Tuning an antibody Fv against a PTS EIIA type-4 domain protein

The starting design is an antibody Fv that sits across two helices, and the loop joining them, on a PTS EIIA type-4 domain-containing protein from Bacillota.

Target sequence: MIHILVAAHAKVGVNILLGAEFILGQQERTHSIEYQVGDNLNLLKMQFQEVFDGLGEEDSLLIFIDLYGGSLCNVAASFMSKLSKRNAVRCECISGVNLPMVLYALENRDREECGLVDLKEECLNVGLGGIRDIKAEFRL

Starting design: VH: EVQLQQSGAELVKPGASVKLSCTASGFSISDYSMHWVKQRPEQGLEWIGRILLEKGSTKYDPKFQGKATITADTSSNTAYLQLSSLTSEDTAVYYCARLPGNLYWGQGTTLTVSS VL: DIVLTQSQKFMSTSVGDRVSVTCKASQNVRTNLAWYQQKPGQSPKALIYSATNRLSGVPDRFTGSGSGTDFTLTISNVQSEDLAEYFCQQFREGPLTFGGGTKLEIK

Numbering runs sequentially along each chain, without an antibody scheme. Binder residues are labelled heavy or light, and all others belong to the target. Every structure and outcome here comes from computation, with nothing measured by experiment.

The site is mostly acidic. Heavy R50 and heavy K59 form salt bridges with the target's E113 and E112, while heavy S33 and heavy Y32 hydrogen-bond to D118 and E121. Light F91 rests against the target's R111, and light Y49 lies along E122, N125 and V126. Each variant is compared with the parent sequence, meaning the best design so far.

1. What happens with light F91I and light G94D? Prediction: the variant binds far worse, and the parent sequence stays. Light F91 had lain against R111, and light G94 had grazed E113. The variant has no reliable pose, so lost aromatic packing and repulsion from E113 are only possible explanations.

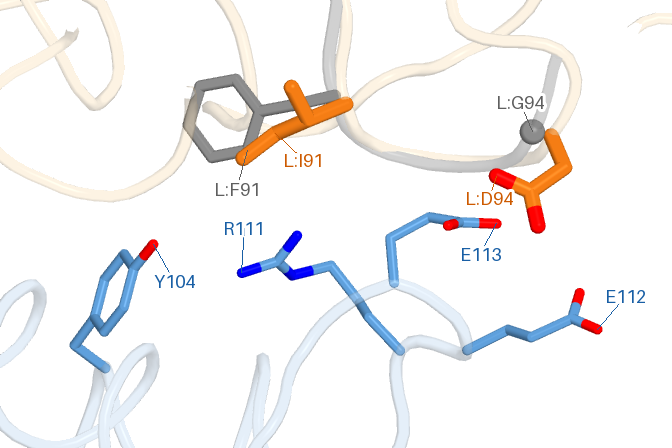
Light F91I and light G94D are laid onto the parent's pose near target R111 and E113, with old side chains gray, new ones orange and target residues blue. The close-ups each come from a single predicted structure, whose polar contacts are dashed; the discussion ignores those that don't recur across predictions.

2. How do heavy Y32H, heavy L52I and heavy P100L fare? Prediction: they improve binding, and all three carry forward. Heavy P100 only brushed the target, whereas leucine nestles against E113, C114 and D118. Heavy H32 keeps the V117 contact and hydrogen-bonds to D118 instead of E121, which pairs with heavy R98. Packing at heavy position 52 shifts from G115 to E113. Better filling by the leucine plausibly helps, though its share is not isolated.

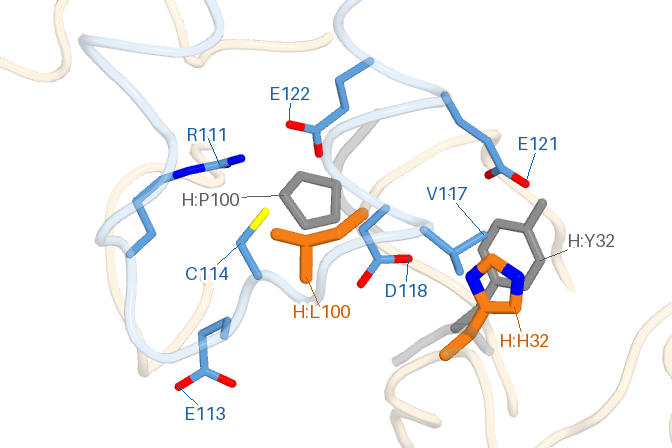
Heavy Y32H and heavy P100L are shown with target E113, C114, V117, D118 and E121.

3. What about heavy R98N, heavy L100K and heavy N102K? Prediction: the combination is damaging and is dropped. Heavy K102 takes over the E121 salt bridge from heavy R98, but loses the asparagine's hydrogen bonds to E121 and N125. Heavy K100 leaves E113 and C114 and brings its charge near R111. Even on an acidic surface, lysine may meet local repulsion.

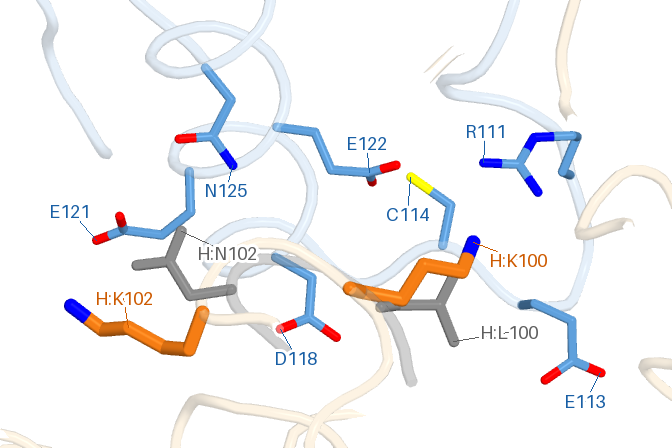
Heavy L100K and heavy N102K appear among target R111, D118, E121, E122 and N125.

4. What do light F91D and light E93N do? Prediction: the pair is advantageous and joins the parent sequence. Light D91 keeps the backbone hydrogen bond to R111 and adds a salt bridge, which seems to outweigh having acidic E122 nearby. Light position 93 makes no lasting target contact before or after, so the aspartate is the likelier contributor.

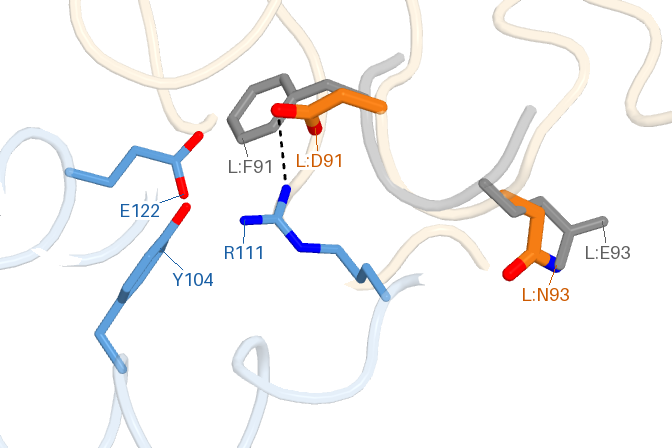
Light F91D and light E93N are drawn with target Y104, R111 and E122.

5. Where do light Y49N and light G94Y lead? Prediction: binding is impaired, so neither is kept. Light Y49, a framework residue, had pressed against N125 and hydrogen-bonded to its backbone, and the shorter asparagine hardly reaches it. Light Y94 gains contact with E112, but heavy R50 loses its salt bridge there. Either mutation could carry the cost.

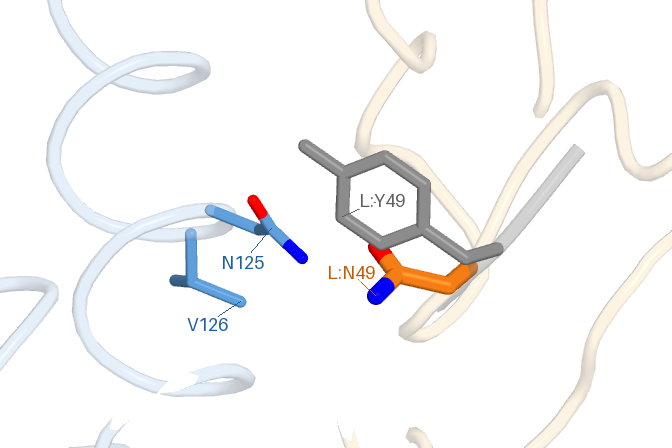
Light Y49N is shown beside target N125 and V126.

6. What follows from heavy I52N, heavy L100N and heavy N102I? Prediction: this variant binds far worse and is discarded. The two new asparagines give up most of the packing around E113, although heavy N100 finds a hydrogen bond to E121. Heavy I102 loses hold of E121 and N125. This suggests that the target's loop suits nonpolar side chains here, while that stretch of helix suits a polar one.

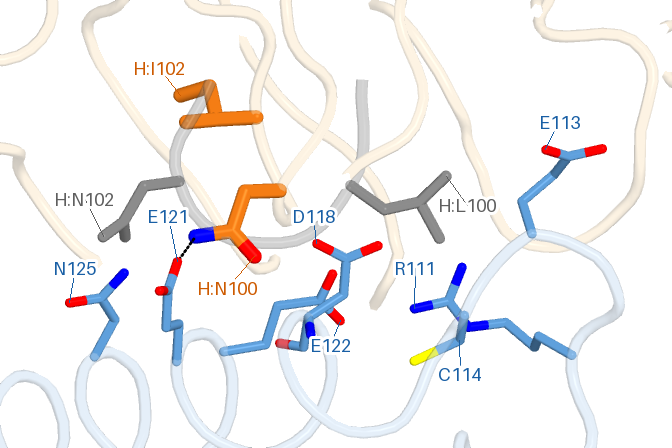
Heavy L100N and heavy N102I appear with target E113, C114, D118, E121 and N125.

7. How does the design respond to heavy G101E and light R92Y? Prediction: they are severely damaging and are left behind. Heavy G101 had bonded through its backbone to E122, and light R92 to N108 and the backbone of E107. No dependable pose emerges, but glutamate in place of glycine could crowd the helix and repel its acidic residues.

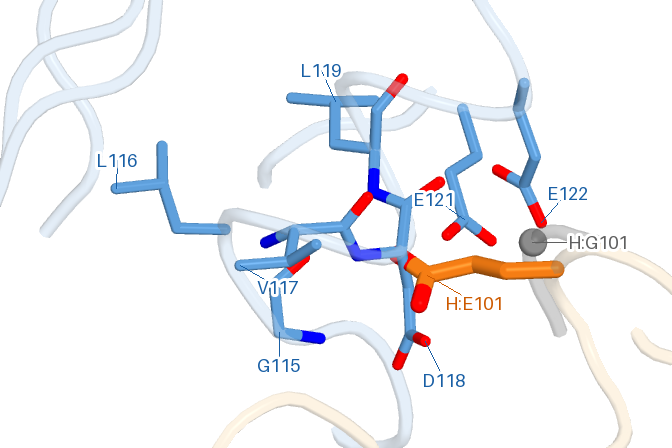
Heavy G101E is laid onto the parent's pose near target D118, E121 and E122.

8. What is the effect of heavy S33G and light N53R? Prediction: they are tolerated, with no clear gain, so the parent sequence stands. Glycine removes the serine's hydrogen bond to the E113 backbone, while the long arginine settles against V126, which asparagine only skimmed. These changes may offset each other, or both may matter little.

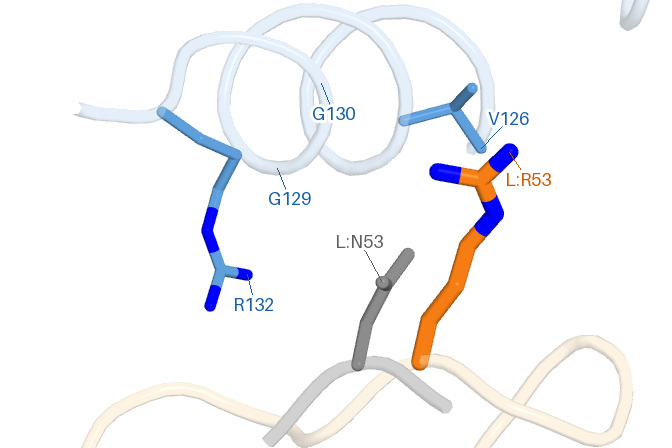
Light N53R is drawn with target V126 and R132.

9. What comes of heavy H32R and light R30Y? Prediction: binding is about the same, and neither is adopted. Heavy R32 stays on V117 and trades the D118 hydrogen bond for an E121 salt bridge, but also approaches positively charged K120. Light Y30 forfeits the arginine's bridge to E107. The electrostatic gains and losses may roughly cancel.

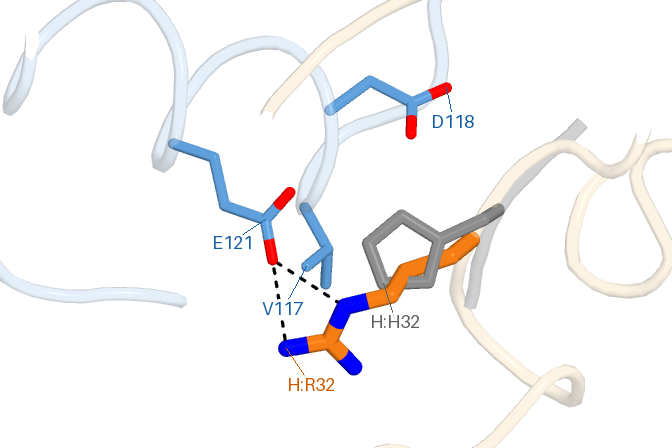
Heavy H32R appears beside target V117, D118 and E121.

10. And light R30Y together with light L96M? Prediction: binding is essentially unchanged, and the parent sequence remains. Methionine lies against E113 much as leucine did. The E107 salt bridge disappears again without an evident penalty, suggesting it contributes little.

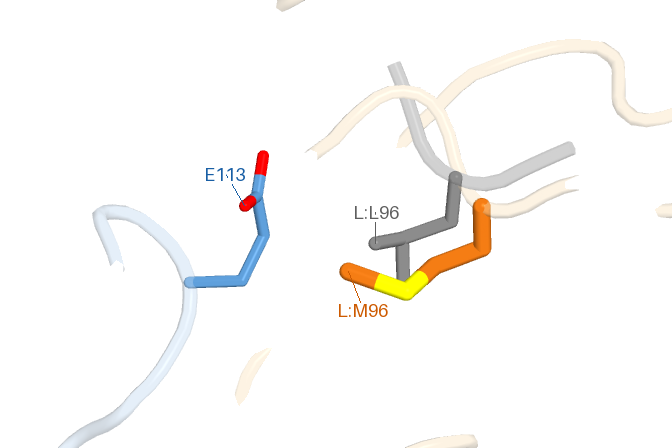
Light L96M is shown with target E113.

11. How do heavy I52N, light R30G and light R92Y compare? Prediction: they impair binding and are set aside. Heavy N52 no longer reaches E113, light G30 lets go of E107, and light Y92 lacks the arginine's hydrogen bonds to E107 and N108. Since light R30 was replaceable earlier, the other two mutations are likelier culprits, though glycine could also loosen its loop.

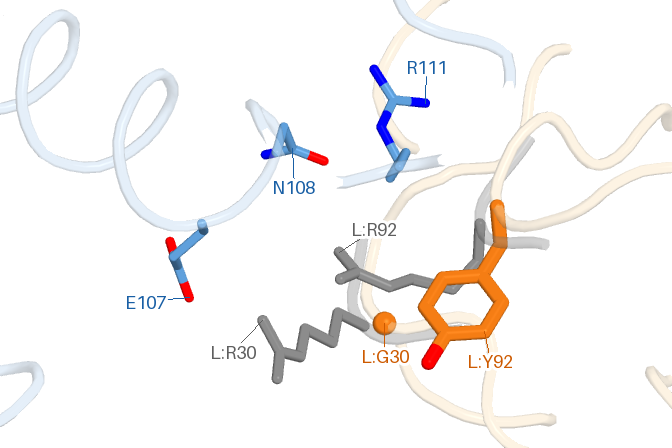
Light R92Y and light R30G are drawn with target E107, N108 and R111.

12. What if heavy H32Y and light D91F restore two starting residues, alongside heavy I52N? Prediction: the result binds worse and is not retained. Heavy Y32 returns its hydrogen bond from D118 to E121. Light F91 touches R111 but cannot pair with its charge, and heavy N52 again loses E113. Those two losses offer a reasonable explanation.

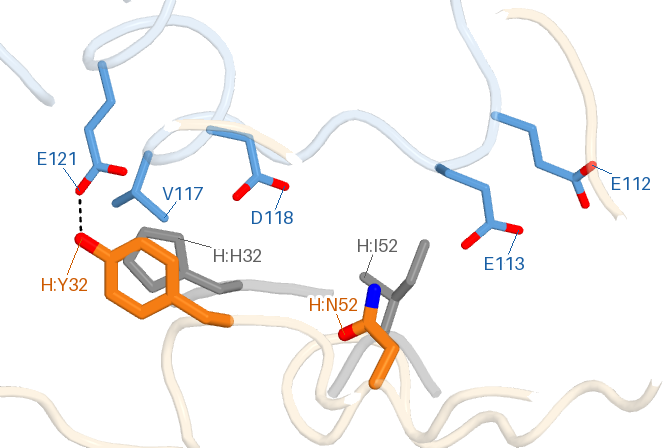
Heavy H32Y and heavy I52N appear with target E113, V117, D118 and E121.

13. What do heavy S33N and light D91V bring? Prediction: they are damaging, and the parent sequence holds. Heavy N33 preserves the hydrogen bond to the E113 backbone. Light V91 keeps its backbone bond to R111 but loses the salt bridge, which again points to the value of a negative charge here.

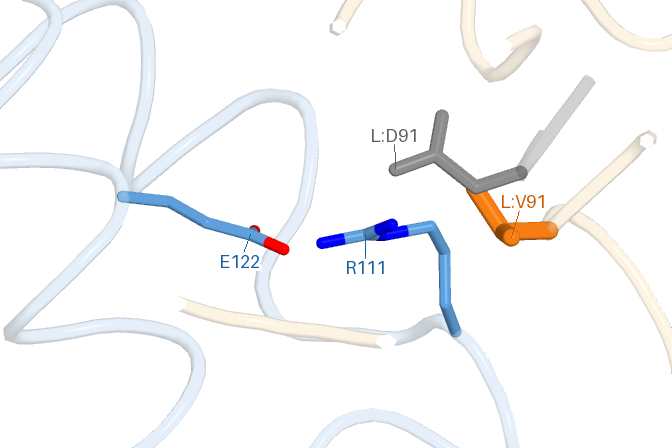
Light D91V is shown with target R111 and E122.

14. How about heavy K59S and heavy G101R? Prediction: binding is greatly impaired, and both are dropped. Serine gives up the lysine's salt bridge to E112. Heavy R101 leans on E122, but the glycine's backbone hydrogen bond is gone, as is the one from heavy N102 to E121. With both charges faring badly at heavy position 101, size may be the problem, although neither was tried alone.

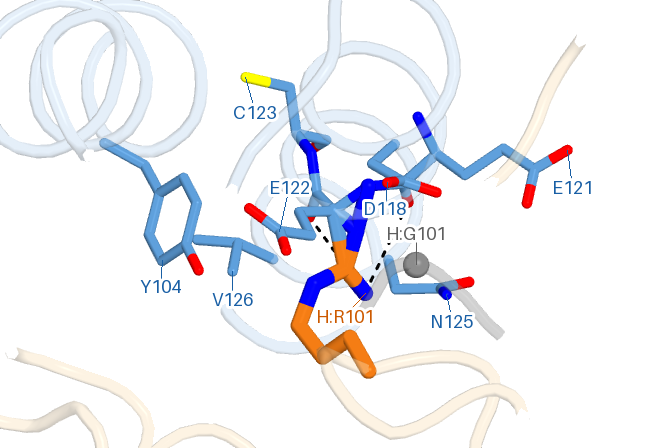
Heavy G101R is shown near target D118, E121 and E122, with the parent laid onto the variant's pose.

15. What happens with heavy I52L and heavy L100F? Prediction: the variant binds better and becomes the parent sequence. Heavy F100 keeps the leucine's contacts with E113, C114 and D118 and extends to R111, while the restored heavy L52 moves from E113 back to G115. The broad ring plausibly fills this space more completely, but the two mutations share the credit.

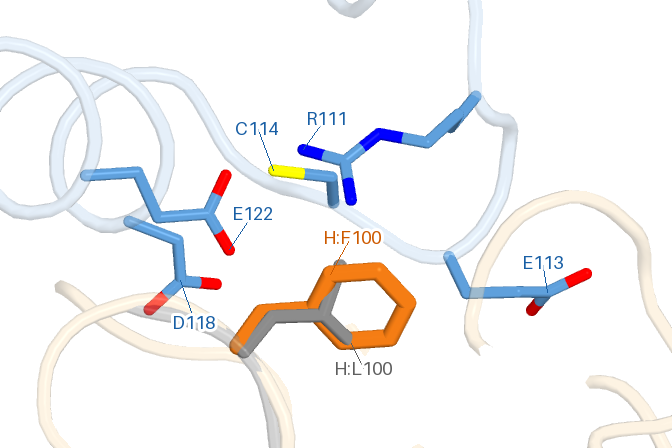
Heavy L100F is drawn among target R111, E113, C114, D118 and E122.

Variant 15 is the best overall and is predicted to bind far better than the starting design. Its net mutations are heavy Y32H, heavy P100F, light F91D and light E93N.

Final design: VH: EVQLQQSGAELVKPGASVKLSCTASGFSISDHSMHWVKQRPEQGLEWIGRILLEKGSTKYDPKFQGKATITADTSSNTAYLQLSSLTSEDTAVYYCARLFGNLYWGQGTTLTVSS VL: DIVLTQSQKFMSTSVGDRVSVTCKASQNVRTNLAWYQQKPGQSPKALIYSATNRLSGVPDRFTGSGSGTDFTLTISNVQSEDLAEYFCQQDRNGPLTFGGGTKLEIK

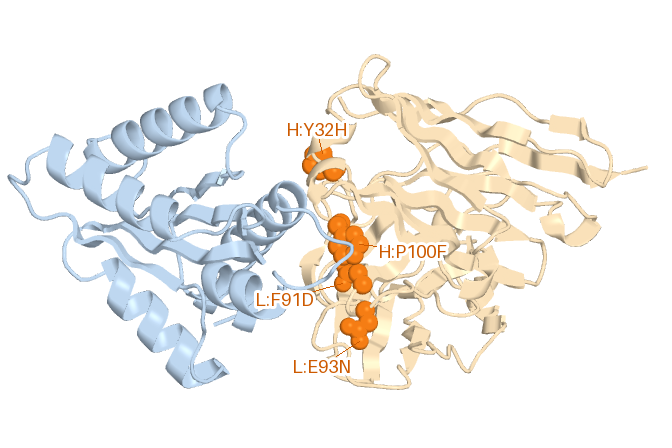
The final complex shows the target in pale blue and the binder in pale orange, with side chains that differ from the start as orange spheres.

So what does this target want? Because mutations always came in groups, preferences at single positions are inferences. The predictions favor a large nonpolar side chain at heavy position 100, against R111, E113, C114 and D118, and aspartate at light position 91 to pair with R111. They also favor tiny heavy G101 and polar heavy N102 along the helix, with leucine or isoleucine at heavy position 52. Around these, the best model keeps heavy R50, heavy K59 and heavy R98 paired with target glutamates, heavy H32 on V117 and D118, and light Y49 on N125. Light R30 appears replaceable.

The predictions disfavor long charged side chains at heavy position 101, lysine or asparagine at heavy position 100, asparagine at heavy position 52, nonpolar residues at light position 91 and tyrosine at light position 92. Acidic as the site is, they favor close fit and well-placed charge pairs over simply adding positive charge.